User: The target is a periplasmic protein from Burkholderiaceae: MIITFASQPPVYQGDVPSLTFAAFADGEHIACTISAEALEDHFGAASWREEDLQQAFESHRSSIEGAAEHVLSRVGGTSTSVMLRSGFFRFREARAQTSSSRA

The starting nanobody, numbered sequentially, is: QVQLVESGGGLAKPGGSLRLSCVATGTLKNPSVMGWYRQAPGKDRELVAEIDSDGSASYADSVKGRFTISRDDAKNAVYLQMSDLKSEDTAVYYCNIEQFSLEGGMIVLDDYWGQGTRVTVSS

Co-folded model of the target and the binder:
Amino acid sequence: MIITFASQPPVYQGDVPSLTFAAFADGEHIACTISAEALEDHFGAASWREEDLQQAFESHRSSIEGAAEHVLSRVGGTSTSVMLRSGFFRFREARAQTSSSRA
Amino acid sequence: QVQLVESGGGLAKPGGSLRLSCVATGTLKNPSVMGWYRQAPGKDRELVAEIDSDGSASYADSVKGRFTISRDDAKNAVYLQMSDLKSEDTAVYYCNIEQFSLEGGMIVLDDYWGQGTRVTVSS
Repeated sequence: MIITFASQPPVYQGDVPSLTFAAFADGEHIACTISAEALEDHFGAASWREEDLQQAFESHRSSIEGAAEHVLSRVGGTSTSVMLRSGFFRFREARAQTSSSRA
Repeated sequence: QVQLVESGGGLAKPGGSLRLSCVATGTLKNPSVMGWYRQAPGKDRELVAEIDSDGSASYADSVKGRFTISRDDAKNAVYLQMSDLKSEDTAVYYCNIEQFSLEGGMIVLDDYWGQGTRVTVSS
């Protein structure tokens, strides 16, 4: 399965709050969401304000995309959208190091 | 509620063997990846081995050829056979089980962690 990500900025969702970004698994579009809590706890977001979440995402885009790729590879290419929560990243430093070596 | 219980740790001599076991209490609906991590005093927690739902295993370079991971989905268990133990293997070993769940139509991958089992390798 070949996984790629759109380069556009993620879309802010205020009701969670979260950021949504696009992945493509073998060309099929899959929405990926990362929670504001995860961005604050693990990726340096200064607050849950949209601009702070976007800055954290862009500063750590490769790591966040690596986490999404990890989840998509476990799911096996479903068209179902994916959520990355703060608990997923707990103790992920070792996994993040291995996930950052993409392709 | 899912709780992971590790066992099988203890004292070993260099060149010895231990077998770690991790069993989930409660119900796991869709376990994905199961793994073992370790943390030596003063160091970060590191991945030792993981095994996915189709049985594919991967290992840290430091344990390749010496450790074998396996899983038993009927018991919701994961095992680590450790052979040719070295003093560098001394650590607290933690098991990890990932599970899929659905929230609002979205797939969430959840982590469960055990409390750890101590392995000491000394002459």

Model: All structures and binding changes described here are computed, not measured.

User: How is binding affected by the nanobody mutations Val33Asp and Asn96Trp?

Model: Negatively, the predictions say. Val33 in CDR1 rests against target Arg74, and Asn96 in CDR3 hydrogen-bonds to target Arg95. The variant has no reliable placement, so neither mutation can be singled out. The starting design remains the incumbent.

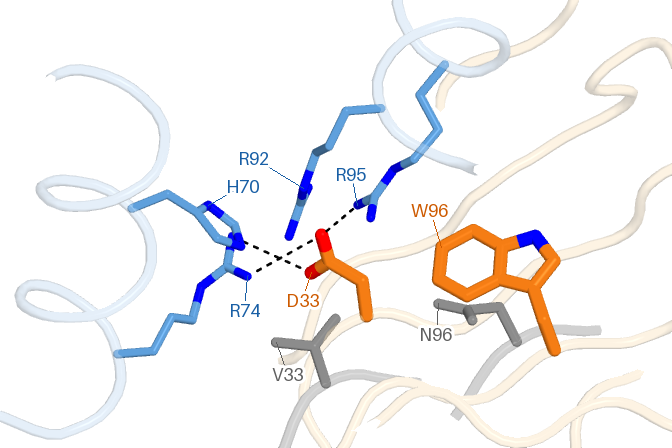
Val33Asp and Asn96Trp near target Arg74 and Arg95, with old side chains gray, new ones orange and target residues blue. Throughout, dashed lines are the polar contacts of just the one model drawn; a bond that most other predictions lack is treated as absent in the text.

User: Is binding preserved, improved or reduced following Val33Ile and Ser101Tyr?

Model: Improved, as modelled, and both are kept. Isoleucine still meets target Arg74, perhaps covering more of its hydrocarbon stem. CDR3 position 101 has no steady contact before or after, and binder Asp110 loses its salt bridge to target Arg85, so the contacts leave the gain unexplained.

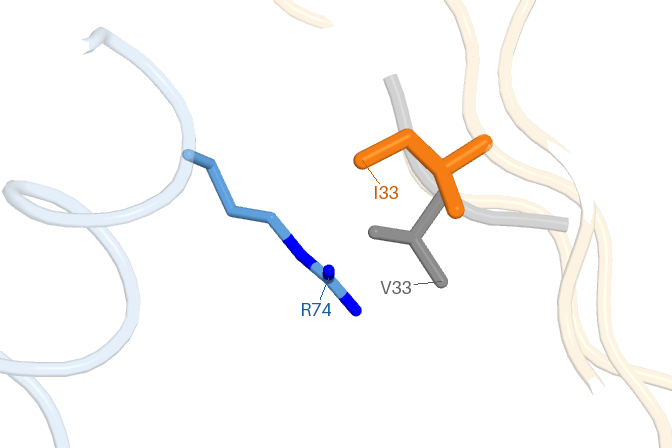
Val33Ile beside target Arg74.

User: Rate Pro31Phe with Met106Arg as a modification.

Model: Very harmful to predicted binding, so the incumbent stays. Pro31 in CDR1 has no lasting contact, while Met106 in CDR3 lies against target Ser81 and Met83. The variant cannot be placed confidently, leaving the cause unclear.

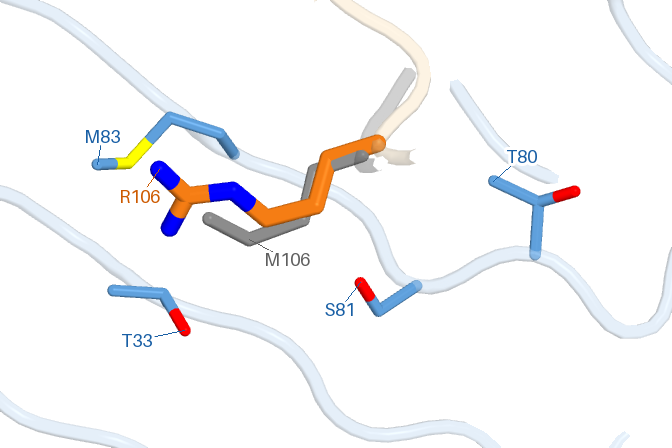
Met106Arg near target Ser81 and Met83.

User: Does combining Pro31Phe, Met106Arg and Leu109Pro weaken or strengthen the grip?

Model: It strengthens the predicted grip greatly, giving a new incumbent. Only Leu109Pro separates this from the previous trial, so it makes the difference in this combination. Leu109 in CDR3 touches target Val71, Arg74 and Phe88; proline trades Arg74 for Leu84, and its ring may stiffen the loop against this hydrophobic patch. Phe31 grazes target Arg74, and Arg106 retains methionine's contacts. The nanobody shifts, bringing its framework Tyr37 against target Thr98 and giving its Arg45 a backbone hydrogen bond with target Gln97.

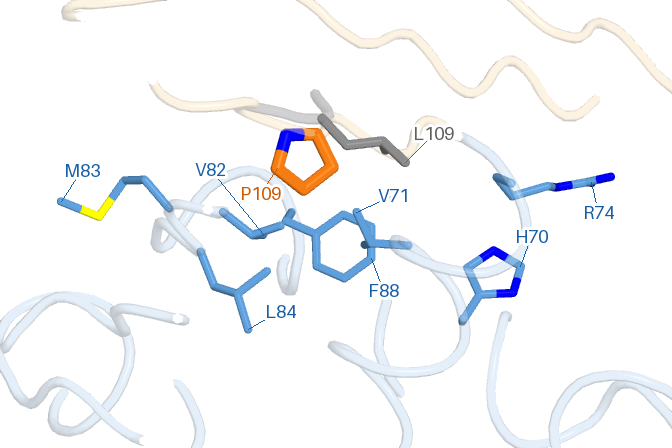
Leu109Pro among target Val71, Leu84 and Phe88.

User: Is it true that Arg106Lys, Asp111Ala and Tyr112Ile would leave binding unaffected?

Model: No, predicted binding drops sharply, and the incumbent stands. Lysine keeps arginine's contacts, but Ala111 cannot form aspartate's salt bridge with target Arg95, a plausible cost. Ile112 loses tyrosine's light touch on target Arg90 and Phe91.

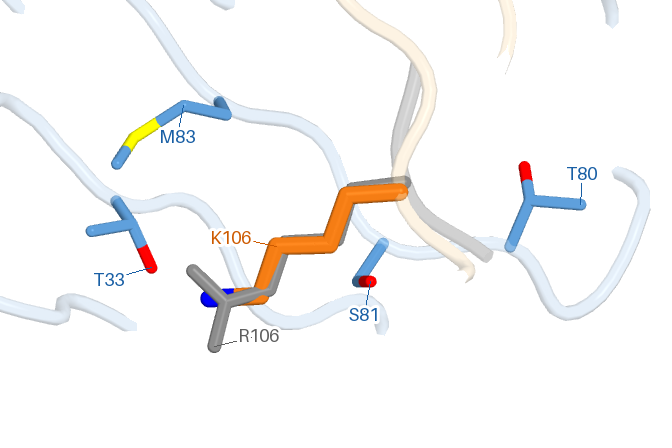
Arg106Lys near target Ser81 and Met83.

User: What do Glu98Asp, Arg106Tyr and Ile107Asn do to binding?

Model: They lower it greatly in the model, with no dependable pose, and are discarded. Binder Glu98 hydrogen-bonds to target His70 and pairs with Arg74 and Arg95, a span aspartate may be too short for. Binder Ile107 nestles against target Val75 and Thr80, which polar asparagine may suit less. Tyrosine's share at 106 is unknown.

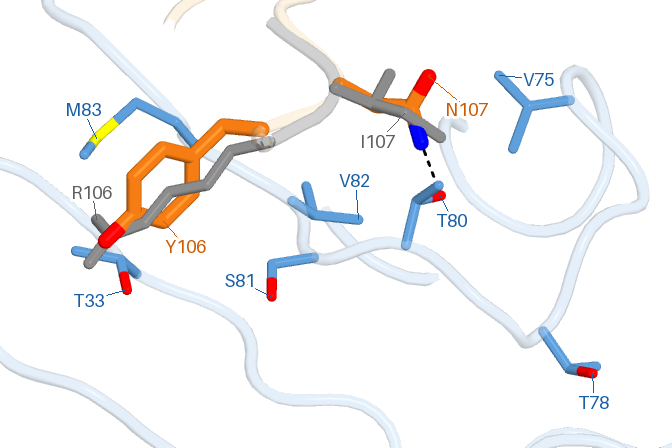
Ile107Asn and Arg106Tyr near target Val75, Thr80, Ser81 and Met83.

User: Do Leu102Phe and Tyr112Ser preserve, improve or reduce binding?

Model: They reduce predicted binding substantially and are dropped. Leu102 only brushes target Thr80, and Tyr112 target Arg90 and Phe91; neither replacement holds a contact. Such small losses hardly explain the result, though the framework also lets go of target Gln97 and Thr98.

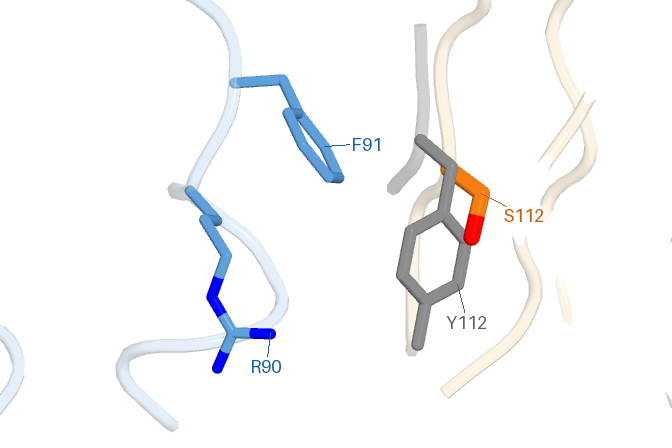
Tyr112Ser near target Arg90 and Phe91.

User: How would you rate Asn96Arg with Asp110Arg?

Model: Most likely very harmful, so nothing carries forward. Position 96 exchanges its hydrogen bond to target Arg95 for a positive charge near target Arg74, probably a repulsive one. Position 110 loses its faint contact with target Gly87 and Phe88.

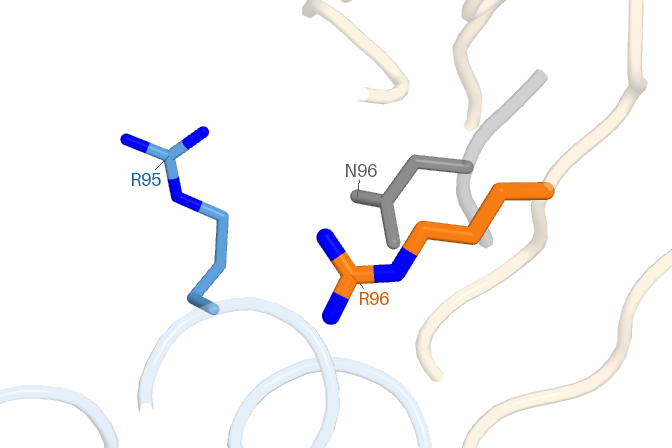
Asn96Arg beside target Arg95.

User: Do Asn96Glu and Val108Met loosen or tighten the hold?

Model: They loosen the modelled hold considerably, leaving the incumbent in place. Despite its complementary charge, Glu96 finds no steady partner, and the hydrogen bond to target Arg95 disappears. Met108 lies against target Met83 and Arg85, as valine does. The salt bridge to target Arg85 passes from binder Glu103 to Asp110.

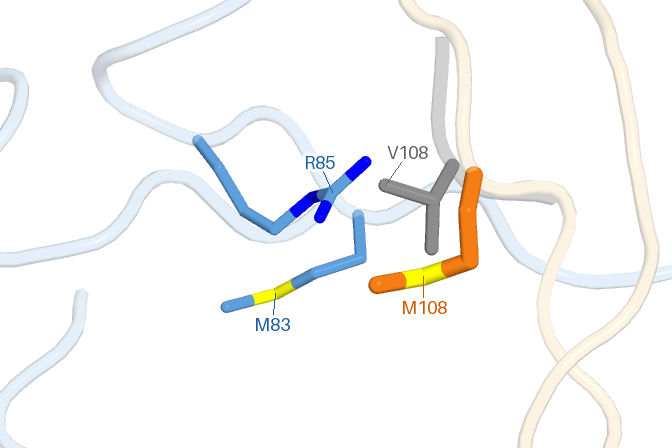
Val108Met beside target Met83 and Arg85.

User: Would binding be unaffected by Phe100Gly and Ile107Arg?

Model: No, it is predicted to fall steeply, and neither is kept. Binder Phe100 covers target Val71, Arg74 and Val75, and Ile107 also meets Val75. Removing the ring and adding a charge plausibly spoils this nonpolar cluster, but the variant's position is too uncertain to tell.

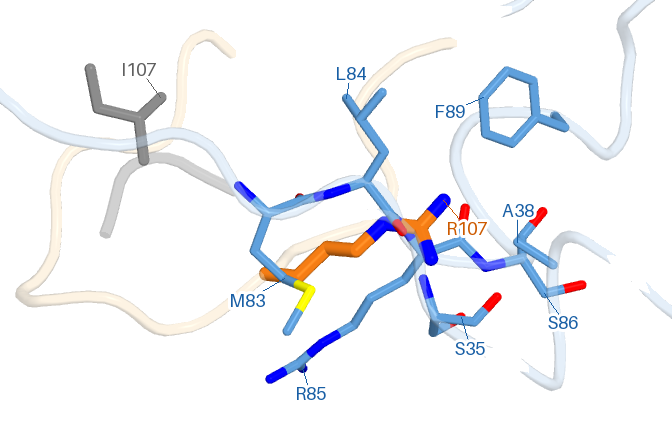
Ile107Arg, with the variant laid onto the incumbent's pose, near target Met83, Leu84 and Arg85.

User: How does binding respond to Glu50Asp, Gly105Leu and Pro109Ile?

Model: Very negatively, by prediction, so the incumbent holds. Glu50 in CDR2 forms a salt bridge with target Arg74, Gly105 skims target Thr80 and Ser81, and Pro109 sits in the hydrophobic patch. No trustworthy pose shows what the replacements do.

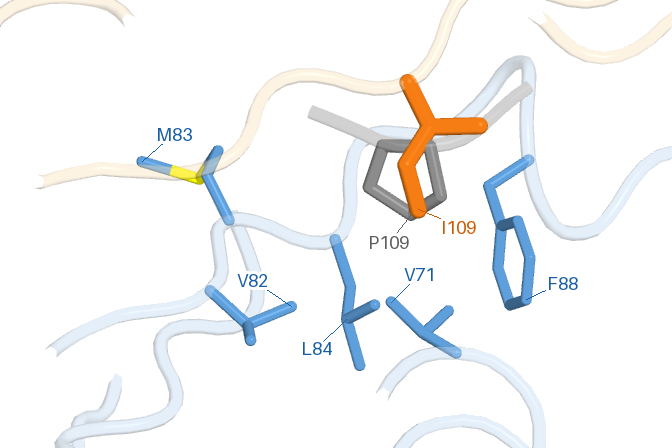
Pro109Ile among target Val71, Leu84 and Phe88.

User: Is binding preserved, improved or reduced with Arg106Asn and Val108Tyr?

Model: Reduced, as computed, so both are set aside. Asn106 gains a hydrogen bond to target Ser81 and still touches Met83, while Tyr108 keeps valine's partners. However, binder Glu103 loses target Arg85, and binder Arg45 loses target Gln97, which may outweigh the new bonds.

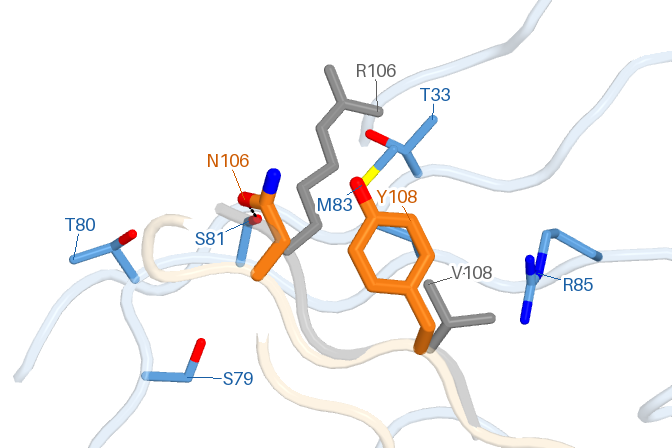
Arg106Asn and Val108Tyr near target Ser81, Met83 and Arg85.

User: Rate Ile33Arg together with Asn96Asp.

Model: Strongly harmful, the predictions suggest, and the incumbent is unchanged. Asp96 turns the hydrogen bond with target Arg95 into a salt bridge, but Arg33 puts a like charge against target Arg74, where isoleucine is neutral. Repulsion may dominate, although neither mutation is tested alone.

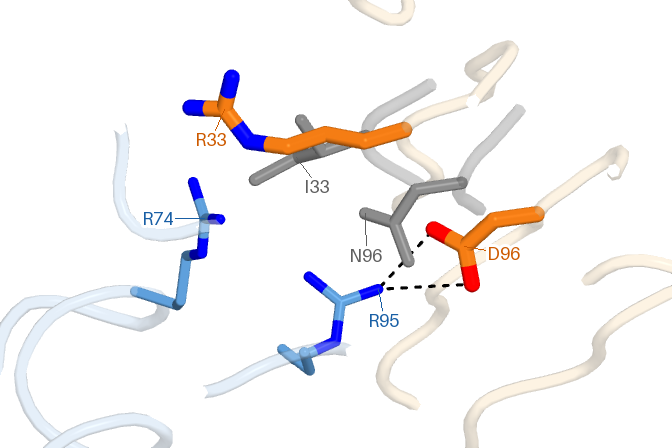
Ile33Arg and Asn96Asp beside target Arg74 and Arg95.

User: Do Glu50Asp and Pro109Ile by themselves weaken or strengthen the grip?

Model: They weaken the predicted grip severely and are rejected, so the earlier drop does not require Gly105Leu. Again no pose is reliable. Aspartate may fall short of target Arg74, or isoleucine may lack proline's hold on the loop's shape.

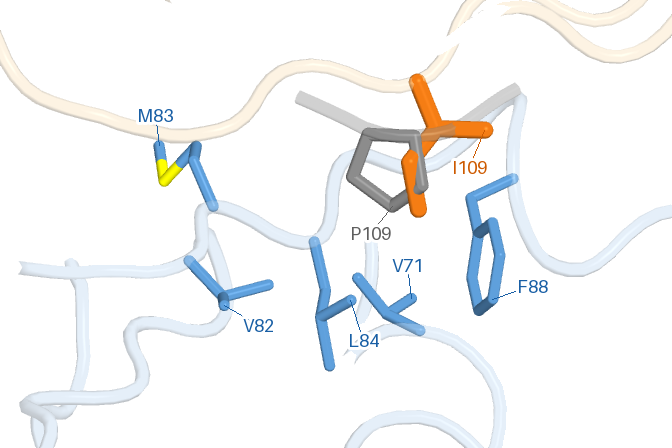
Pro109Ile near target Val71, Leu84 and Phe88.

User: Is it true that Glu98Tyr, Glu103Arg and Asp111Tyr leave binding as it is?

Model: No, modelled binding plunges, and the incumbent stays. These binder acids pair with target arginines: Glu98 with Arg74 and Arg95, Glu103 with Arg85, and Asp111 with Arg95. Losing those negative charges probably explains why the variant finds no convincing placement.

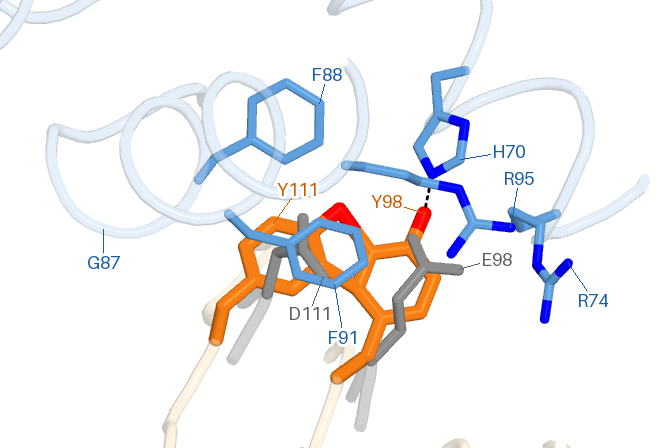
Glu98Tyr and Asp111Tyr near target His70, Arg74, Phe88 and Arg95.

User: How is binding affected by Asn30Gly and Ala57Thr?

Model: Positively, in the predictions, and this becomes the incumbent. Neither position 30 in CDR1 nor 57 in CDR2 has a steady target contact before or after, and binder Val108 loses target Met83. The contacts do not explain the gain.

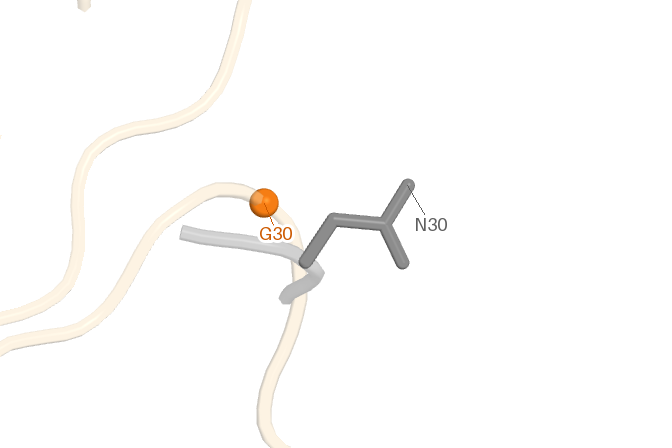
Asn30Gly, with no target residue close enough to be drawn.

User: Which design is best overall?

Model: That last incumbent, predicted to bind far better than the start, with a confidently modelled interface. It carries Asn30Gly, Pro31Phe, Val33Ile, Ala57Thr, Ser101Tyr, Met106Arg and Leu109Pro.

Its sequence is: QVQLVESGGGLAKPGGSLRLSCVATGTLKGFSIMGWYRQAPGKDRELVAEIDSDGSTSYADSVKGRFTISRDDAKNAVYLQMSDLKSEDTAVYYCNIEQFYLEGGRIVPDDYWGQGTRVTVSS

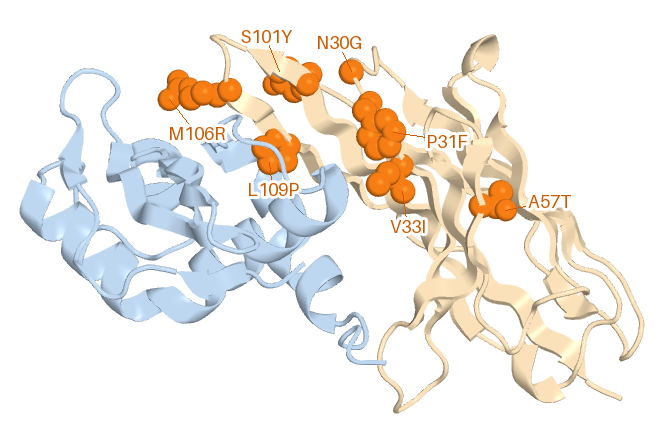
The final complex, with the target pale blue, the binder pale orange and side chains that differ from the start as orange spheres.

User: What does this target want from a binder?

Model: The predictions favor acidic side chains facing its arginines: binder Glu50 and Glu98 at Arg74, Glu98 and Asp111 at Arg95, and Glu103 at Arg85. At binder position 96, neutral asparagine appears best among the residues tried, though every replacement comes with another mutation.

They also favor nonpolar cover from binder Ile33 at target Arg74, and from Phe100, Ile107 and especially Pro109 across target Val71, Val75, Leu84 and Phe88. The backbone of Ile107 should keep its hydrogen bonds to target Ser81 and Met83. Framework Tyr37, Arg45 and Trp113 hold the target helix from Phe91 onward, and the link from Arg45 to target Gln97 vanishes in several losing variants.

Judging from these combined mutations, the predictions disfavor positive charge near target Arg74, shortening or removing the paired acids, and stripping nonpolar side chains from binder positions 100 and 107.